Shaping a helical minibinder against a BrnT family toxin

A proline in a surface loop, just beyond a helical phenylalanine and tyrosine, is the landmark of this site on a bacterial BrnT family toxin. Beside it, the target's strands present a hydrophobic face bordered by acidic loops. The binder is a helical protein of 77 residues. All structures here are predicted, and every change in binding is computed from them rather than measured.

Target sequence: MKIRFEWDFEKAEINLKKHKVSFEEAESVFYDPNAILISDPEHSDEEDRFIILGVSNKSKILVVCHCYRVNDEVIRIISARKATTNEKKQYGGDKNERRI

Starting binder: SPMTIEDAKEVFKGIAKAAGFSPRVLRDFLNALDYHFNYYTELAKVGDKREALKEFTLFAKRELAKIMRAQKREEAQ

In silico complex, binder last:
Amino acid sequence: MKIRFEWDFEKAEINLKKHKVSFEEAESVFYDPNAILISDPEHSDEEDRFIILGVSNKSKILVVCHCYRVNDEVIRIISARKATTNEKKQYGGDKNERRI
Amino acid sequence: SPMTIEDAKEVFKGIAKAAGFSPRVLRDFLNALDYHFNYYTELAKVGDKREALKEFTLFAKRELAKIMRAQKREEAQ
Repeated sequence: MKIRFEWDFEKAEINLKKHKVSFEEAESVFYDPNAILISDPEHSDEEDRFIILGVSNKSKILVVCHCYRVNDEVIRIISARKATTNEKKQYGGDKNERRI
Repeated sequence: SPMTIEDAKEVFKGIAKAAGFSPRVLRDFLNALDYHFNYYTELAKVGDKREALKEFTLFAKRELAKIMRAQKREEAQ
């Protein structure tokens, strides 16, 4: 059994143009064991949304909004962007910008 | 040295303990984490260790998301 990723192609294209982050890169954040998973606010759409804050395969700290579908067997990526300076501090990477 | 599945398991245990889950929710997560740990540790012995670590990480995060929802339900009454 495997967890699959999905997304709306048009939203991925809009996100890439707007934020310069592909959803393929966003997917890589889910393999960062140190990524922080945060419950997105109690907005009661259809599904609970989560935010993952972590390092991508291009060494960028990203914020990825997503939800789980199909009995948590599918991760749907909703949006992705680079972390702000304050969000990088939450990841514990504030020394990152100074040492690495 | 590359991160191992054992290293990742300890990271997820630490995250869950720091999150302030109820004892029952935390226990459920740790049991699920151990299940995936045993599964992917065995796969790593006979296959691609890096792929096994990636899959373990992905499933551990899914279990964490499940527990975050469960904790929320307990608090909502």

The binder's third helix supplies most of the starting interface. Its Thr57 lies against the target's Tyr31 and the landmark Pro33, its Leu58 against target Ile3, Phe5, Phe30 and Tyr31, and its Arg69 forms a salt bridge with target Asp72. Each design is compared with its parent, the best design up to that point.

For p.Ala65Phe, the call is that predicted binding is sharply down. In the parent, Ala65 of the third helix rests against target Phe50 and Tyr68. With phenylalanine there, the binder cannot be placed on the target with confidence. The likely reason is steric: a space that suits a methyl group has no room for another aromatic ring.

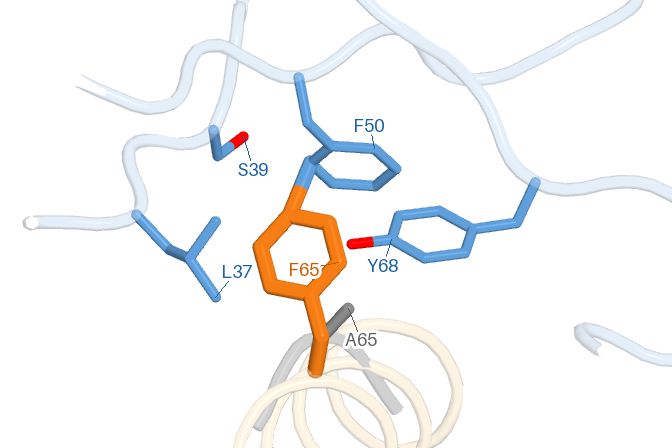
Binder mutation p.Ala65Phe, with the old side chain in gray, the new one in orange, and target Leu37, Ser39, Phe50 and Tyr68 in blue. These views use one predicted model apiece and draw its polar contacts as dashes; the discussion ignores those that don't recur across predictions.

As far as predicted binding goes, p.Tyr40Asn + p.Thr57Leu is beneficial. Binder Tyr40, in the second helix, only grazes target Met1, and asparagine makes no lasting contact. Leu57 keeps threonine's partners, target Tyr31 and Pro33, while binder Lys61 gains a hydrogen bond to the backbone of target Phe30. The helix may sit a little differently, but neither mutation can be credited alone. This design becomes the parent.

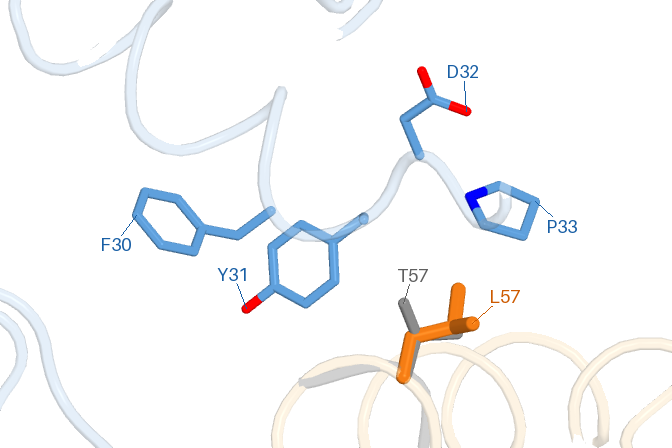
Binder mutation p.Thr57Leu beside target Phe30, Tyr31, Asp32 and Pro33.

With p.Ala19Leu + p.Phe59Tyr, the binder is predicted to hold the target about as firmly as before. Tyr59, in the third helix, adds hydrogen bonds to the backbone of target Met1, Lys2 and Ile3. However, Leu19 in the first helix loses alanine's contact with target Ile100, and binder Lys61 gives up its bond to target Phe30. Gains and losses may cancel, and the parent stays.

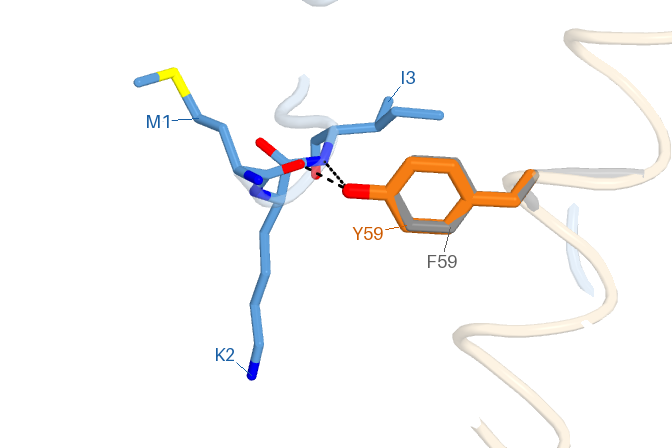
Binder mutation p.Phe59Tyr beside target Met1, Lys2 and Ile3.

Following p.Lys61Ala + p.Lys66Ile, the target is expected to be bound far worse than by the parent. Both positions lie in the third helix. Lys61 normally leans on target Phe30 and Ile52 and hydrogen-bonds to the backbone of Phe30 and Asp32, while binder Lys66 touches target Asp72. No reliable complex emerges for the variant. Alanine may leave too much space unfilled, although the other mutation could share the blame.

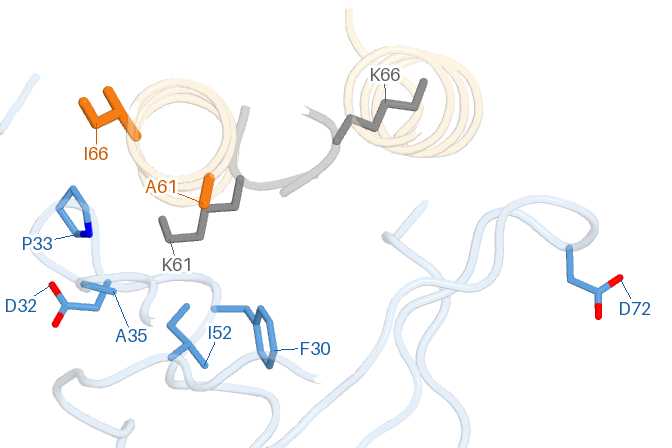
Binder mutations p.Lys61Ala + p.Lys66Ile with target Phe30, Asp32, Ile52 and Asp72.

The call for p.Phe21Ser is that computed binding is down. Phe21, in the loop after the binder's first helix, contacts target Ile100, and serine does not. The binder also shifts, separating its Met3, Phe59 and Arg69 from target Pro33, Ile3 and Phe50, respectively. Such distant effects suggest that a hydrophobic residue in this loop helps position the whole binder.

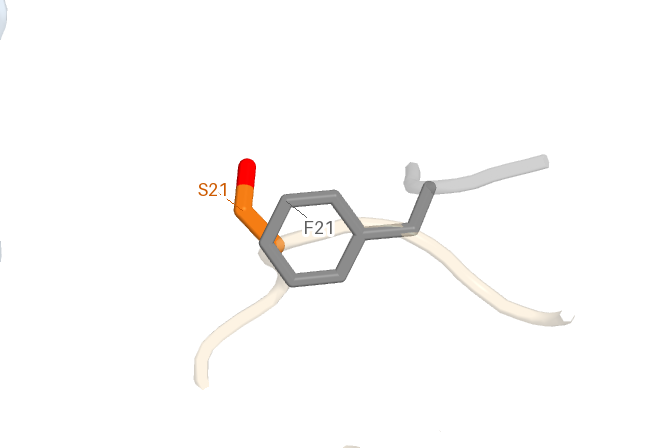
Binder mutation p.Phe21Ser, with the parent superimposed on the variant's pose.

In terms of modelled binding, p.Ile15Lys is strongly beneficial. Ile15, in the first helix, lies against target Arg98. Lysine instead contacts target Asn34 and Ile100 and hydrogen-bonds to the backbone of Ala35. Nearby, binder Ala18 meets target Lys95, and binder Ala19 gains contact with target Asn96 and a backbone-to-backbone hydrogen bond with Glu97, although binder Leu64 leaves target Leu37. Lysine probably suits the position because its hydrocarbon stem can pack while its amino group reaches a backbone carbonyl. This design is the new parent.

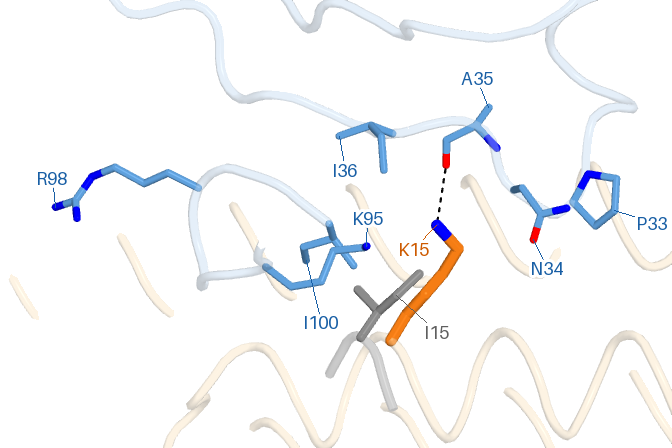
Binder mutation p.Ile15Lys among target Asn34, Ala35, Arg98 and Ile100.

With p.Lys54Ile + p.Met68Ser, the binder is predicted to hold the target far less firmly. Of these third-helix residues, Ile54 retains lysine's contact with target Tyr31. Met68, however, spans target Leu37, Ile38, Ser39, Phe50, Arg98 and Ile100, whereas serine merely brushes Phe50. Binder Ala19 also loses its hold on the target's C-terminal tail. Removing methionine's long, nonpolar side chain is the likelier cause, though it is not tested alone.

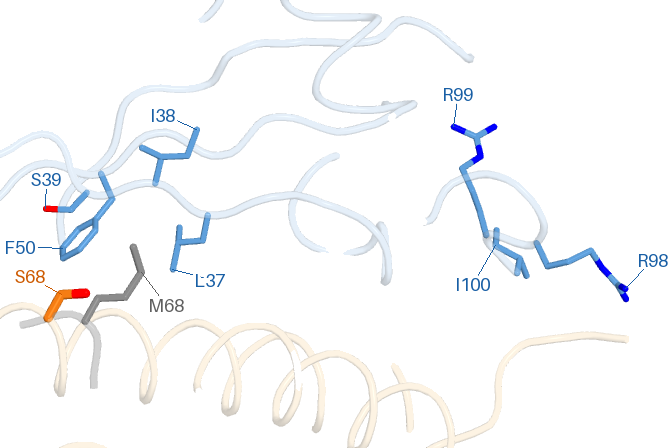
Binder mutation p.Met68Ser facing target Leu37, Ile38, Ser39, Phe50 and Ile100.

After p.Phe12Lys + p.Leu58Trp, binding is expected to be far worse than the parent's. Binder Phe12, in the first helix, only skims target Pro33, but binder Leu58 nestles among target Ile3, Phe5, Phe30 and Tyr31. The variant has no dependable placement on the target. Tryptophan may overfill this hydrophobic hollow, lysine may disturb the binder's own packing, or both may contribute.

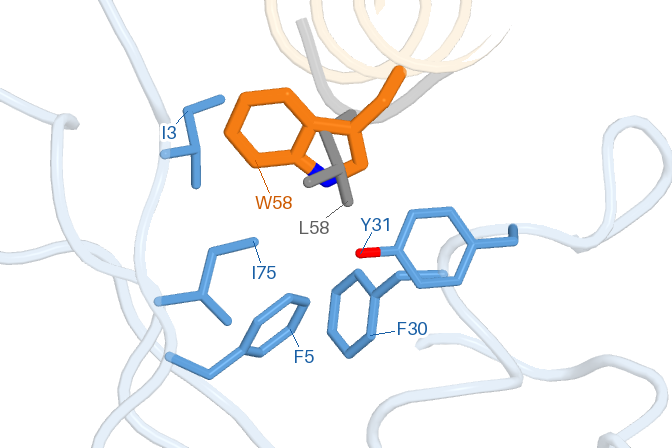
Binder mutation p.Leu58Trp, overlaid on the parent's pose, with target Ile3, Phe5, Phe30, Tyr31 and Ile75.

For p.Lys15Leu + p.Glu75Val, predicted binding is steeply down. Leu15 cannot make lysine's hydrogen bond and scarcely reaches target Ala35. In the third helix, Val75 removes a salt bridge with target Arg98, along with a possible repulsion from target Glu97. Binder Ala18 and Ala19 lose contacts with the tail, while Leu64 regains target Leu37. Each mutation deletes a polar interaction, so either could be responsible.

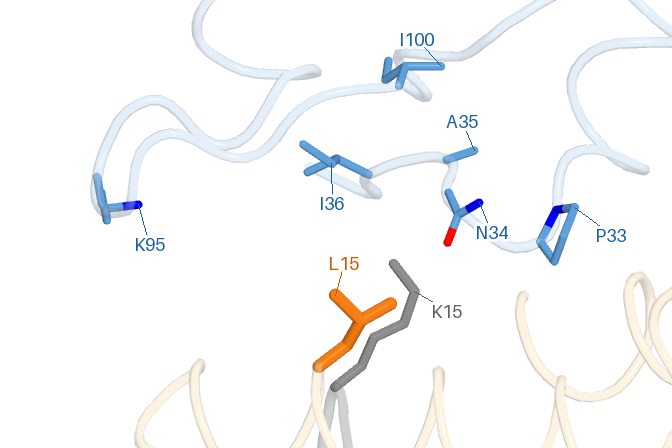
Binder mutation p.Lys15Leu near target Asn34, Ala35 and Ile100.

As far as computed binding goes, p.Phe12Leu + p.Ala19Ile is detrimental. Binder residue 12 remains at the fringe of target Pro33. Ile19 loses alanine's contacts with target Asn96 and Ile100 and its backbone bond to Glu97, and the hydrogen bond from binder Lys15 moves from target Ala35 to Asn34. A branched side chain may keep the tail at a distance, though an effect of Leu12 cannot be excluded.

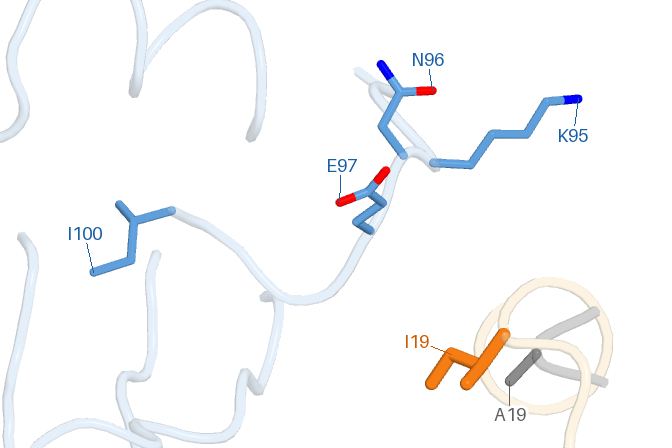
Binder mutation p.Ala19Ile beside target Lys95, Asn96, Glu97 and Ile100.

With p.Ala18Trp, the modelled binder holds the target about as firmly as the parent does. Ala18, in the first helix, rests against target Lys95, which the much larger tryptophan hardly touches. The ring apparently finds no pocket to fill and causes little obstruction. The mutation is not carried forward.

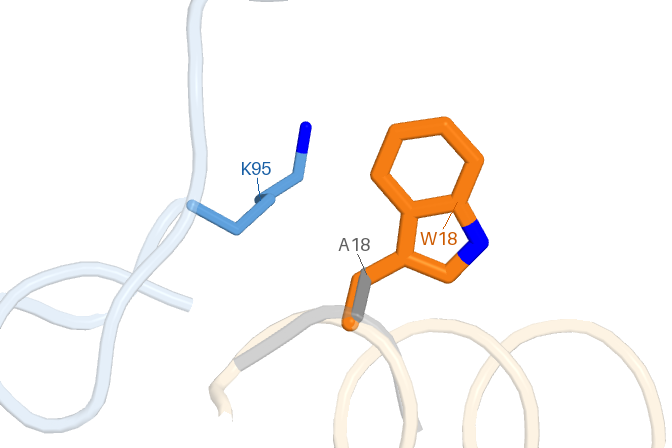
Binder mutation p.Ala18Trp beside target Lys95.

Following p.Phe21Lys + p.Glu55Gln, the target is predicted to be bound far worse. Gln55, in the third helix, keeps glutamate's contact with target Lys2 and adds a hydrogen bond to the backbone of Ile3. Binder Lys21, however, loses phenylalanine's contacts with target Glu97 and Ile100. The binder shifts, picking up contacts through Leu30 and Lys72 but breaking the bond from its Lys15 to target Ala35. The resemblance to p.Phe21Ser points, without proof, to the polar residue at position 21.

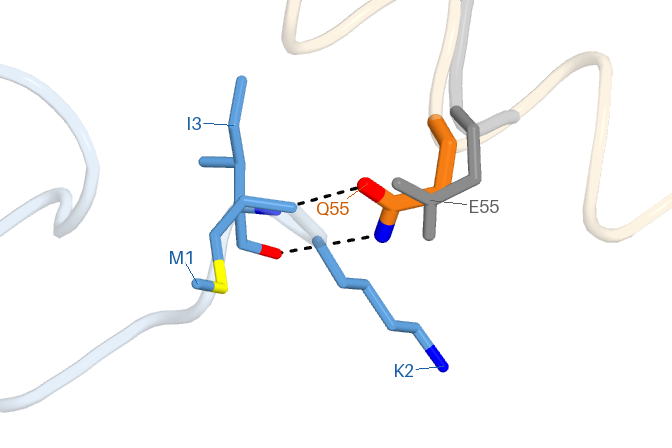
Binder mutation p.Glu55Gln beside target Met1, Lys2 and Ile3.

The call for p.Ala19Leu + p.Phe59Tyr, now made in the parent carrying Lys15, is that predicted binding is down. Tyr59 again bonds to the backbone of target Met1 and Ile3. This time Leu19 forfeits target Asn96 and Glu97 as well as Ile100, and binder Ala18 and Phe21 also lose the tail. The same pair was neutral earlier, and it plausibly costs more here because this parent has more tail contacts to lose.

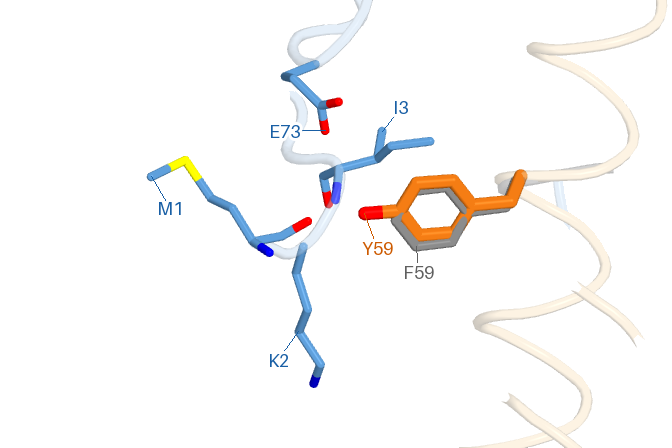
Binder mutation p.Phe59Tyr with target Met1, Lys2, Ile3 and Glu73.

For expected binding to the target, p.Leu57Thr + p.Lys61Ile is beneficial. The restored Thr57 touches target Asp32 as well as Tyr31 and Pro33. Ile61 surrenders lysine's hydrogen bonds but still lies against target Phe30 and Ile52, perhaps covering them without the cost of burying a charge. Binder Phe12 and Leu64 settle onto target Pro33 and Leu37, respectively, and binder Arg62 bonds to the backbone of target Asp72. These gains seem to outweigh the tail contacts lost by binder Ala18 and Ala19. The two mutations, whose effects are not separated, pass together into the new parent.

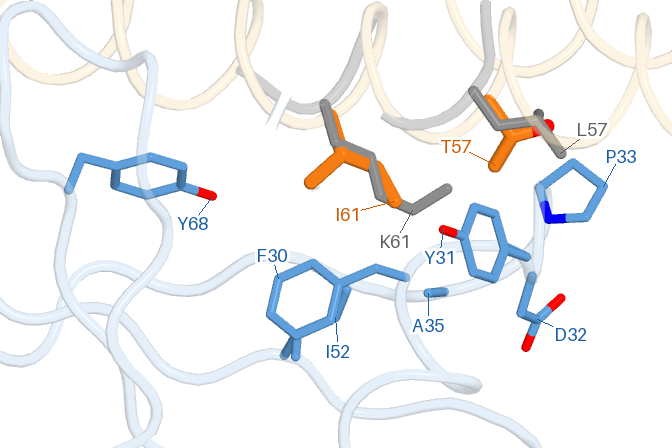
Binder mutations p.Leu57Thr + p.Lys61Ile against target Phe30, Tyr31, Asp32, Pro33 and Ile52.

With p.Gly14Glu + p.Phe21Leu, the binder's predicted grip is about unchanged. Neither glycine nor glutamate at position 14 of the first helix steadily engages the target. Leu21 loses the contact with target Ile100, as serine and lysine did, yet without an evident penalty. This suggests that hydrophobic character at position 21 matters more than that particular contact. The parent is retained.

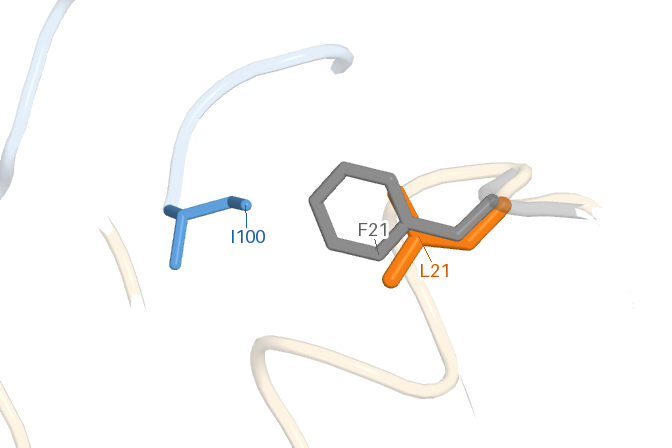
Binder mutation p.Phe21Leu near target Ile100.

After p.Thr57Val, the target is expected to be bound about as well as by the parent. Valine has nearly the shape of threonine, with a methyl in place of the hydroxyl, and touches the same target residues, Tyr31, Asp32 and Pro33. The hydroxyl therefore appears dispensable, but replacing it brings no gain, and Thr57 stays.

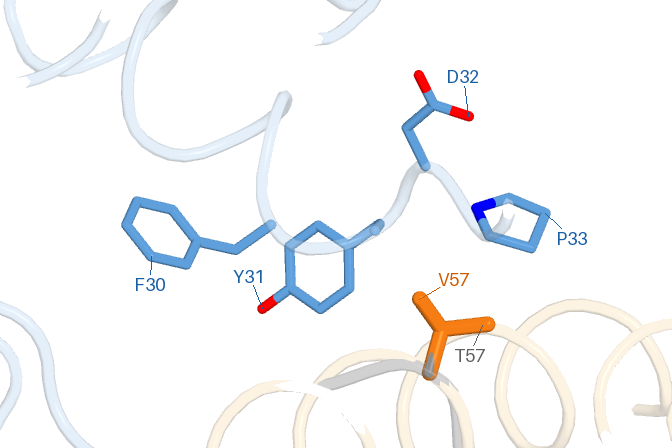
Binder mutation p.Thr57Val beside target Phe30, Tyr31, Asp32 and Pro33.

For p.Phe59His, the call is that computed binding is flat. Binder Phe59 lies along target Met1, Lys2 and Ile3. Histidine keeps the packing against Ile3 and hydrogen-bonds to the backbone of Met1, apparently trading some nonpolar contact for a polar one of similar worth. The parent keeps Phe59.

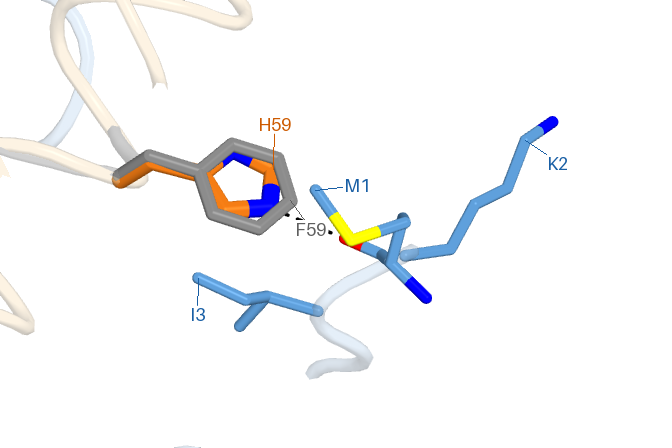
Binder mutation p.Phe59His beside target Met1, Lys2 and Ile3.

The best design overall is thus the one produced by p.Leu57Thr + p.Lys61Ile. Because position 57 has returned to threonine, it differs from the start by p.Ile15Lys + p.Tyr40Asn + p.Lys61Ile. Its interface is modelled with confidence, and its predicted binding is far better than that of the starting binder.

Final binder: SPMTIEDAKEVFKGKAKAAGFSPRVLRDFLNALDYHFNYNTELAKVGDKREALKEFTLFAIRELAKIMRAQKREEAQ

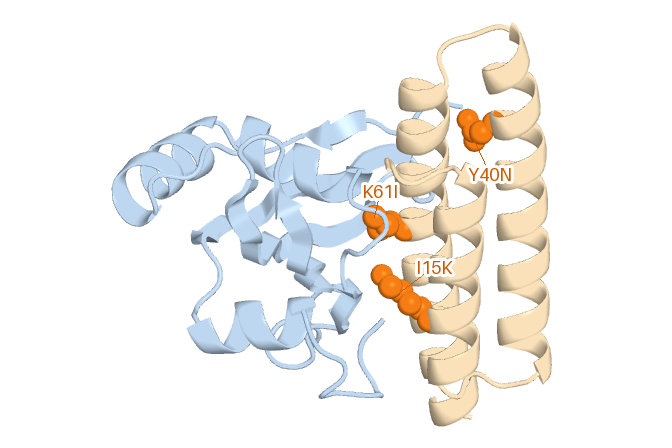
The final complex, with the target in pale blue, the binder in pale orange and the side chains that differ from the start as orange spheres.

Against this target, the predictions favor a third helix whose nonpolar side chains match the available space: Leu58 in the hollow by target Phe5 and Tyr31, Ile61 over target Phe30 and Ile52, a small Ala65 against target Phe50 and Tyr68, and a long Met68 across the strands. At the acidic border, binder Arg69 and Lys72 pair with target Asp72 and Asp48, respectively. In the first helix, Lys15 gives the clearest single gain, probably by reaching the backbone of target Ala35. Binder position 21 does best with a hydrophobic residue, while position 57 accepts threonine or valine, 59 phenylalanine or histidine, and 18 even tryptophan.

The predictions argue against a bulky ring at binder position 65 and a polar residue at 21. With less certainty, because the evidence comes from paired mutations, they also discourage enlarging Ala19 or Leu58, putting a very small side chain at 61 or 68, and exchanging Lys15 and Glu75 for nonpolar residues.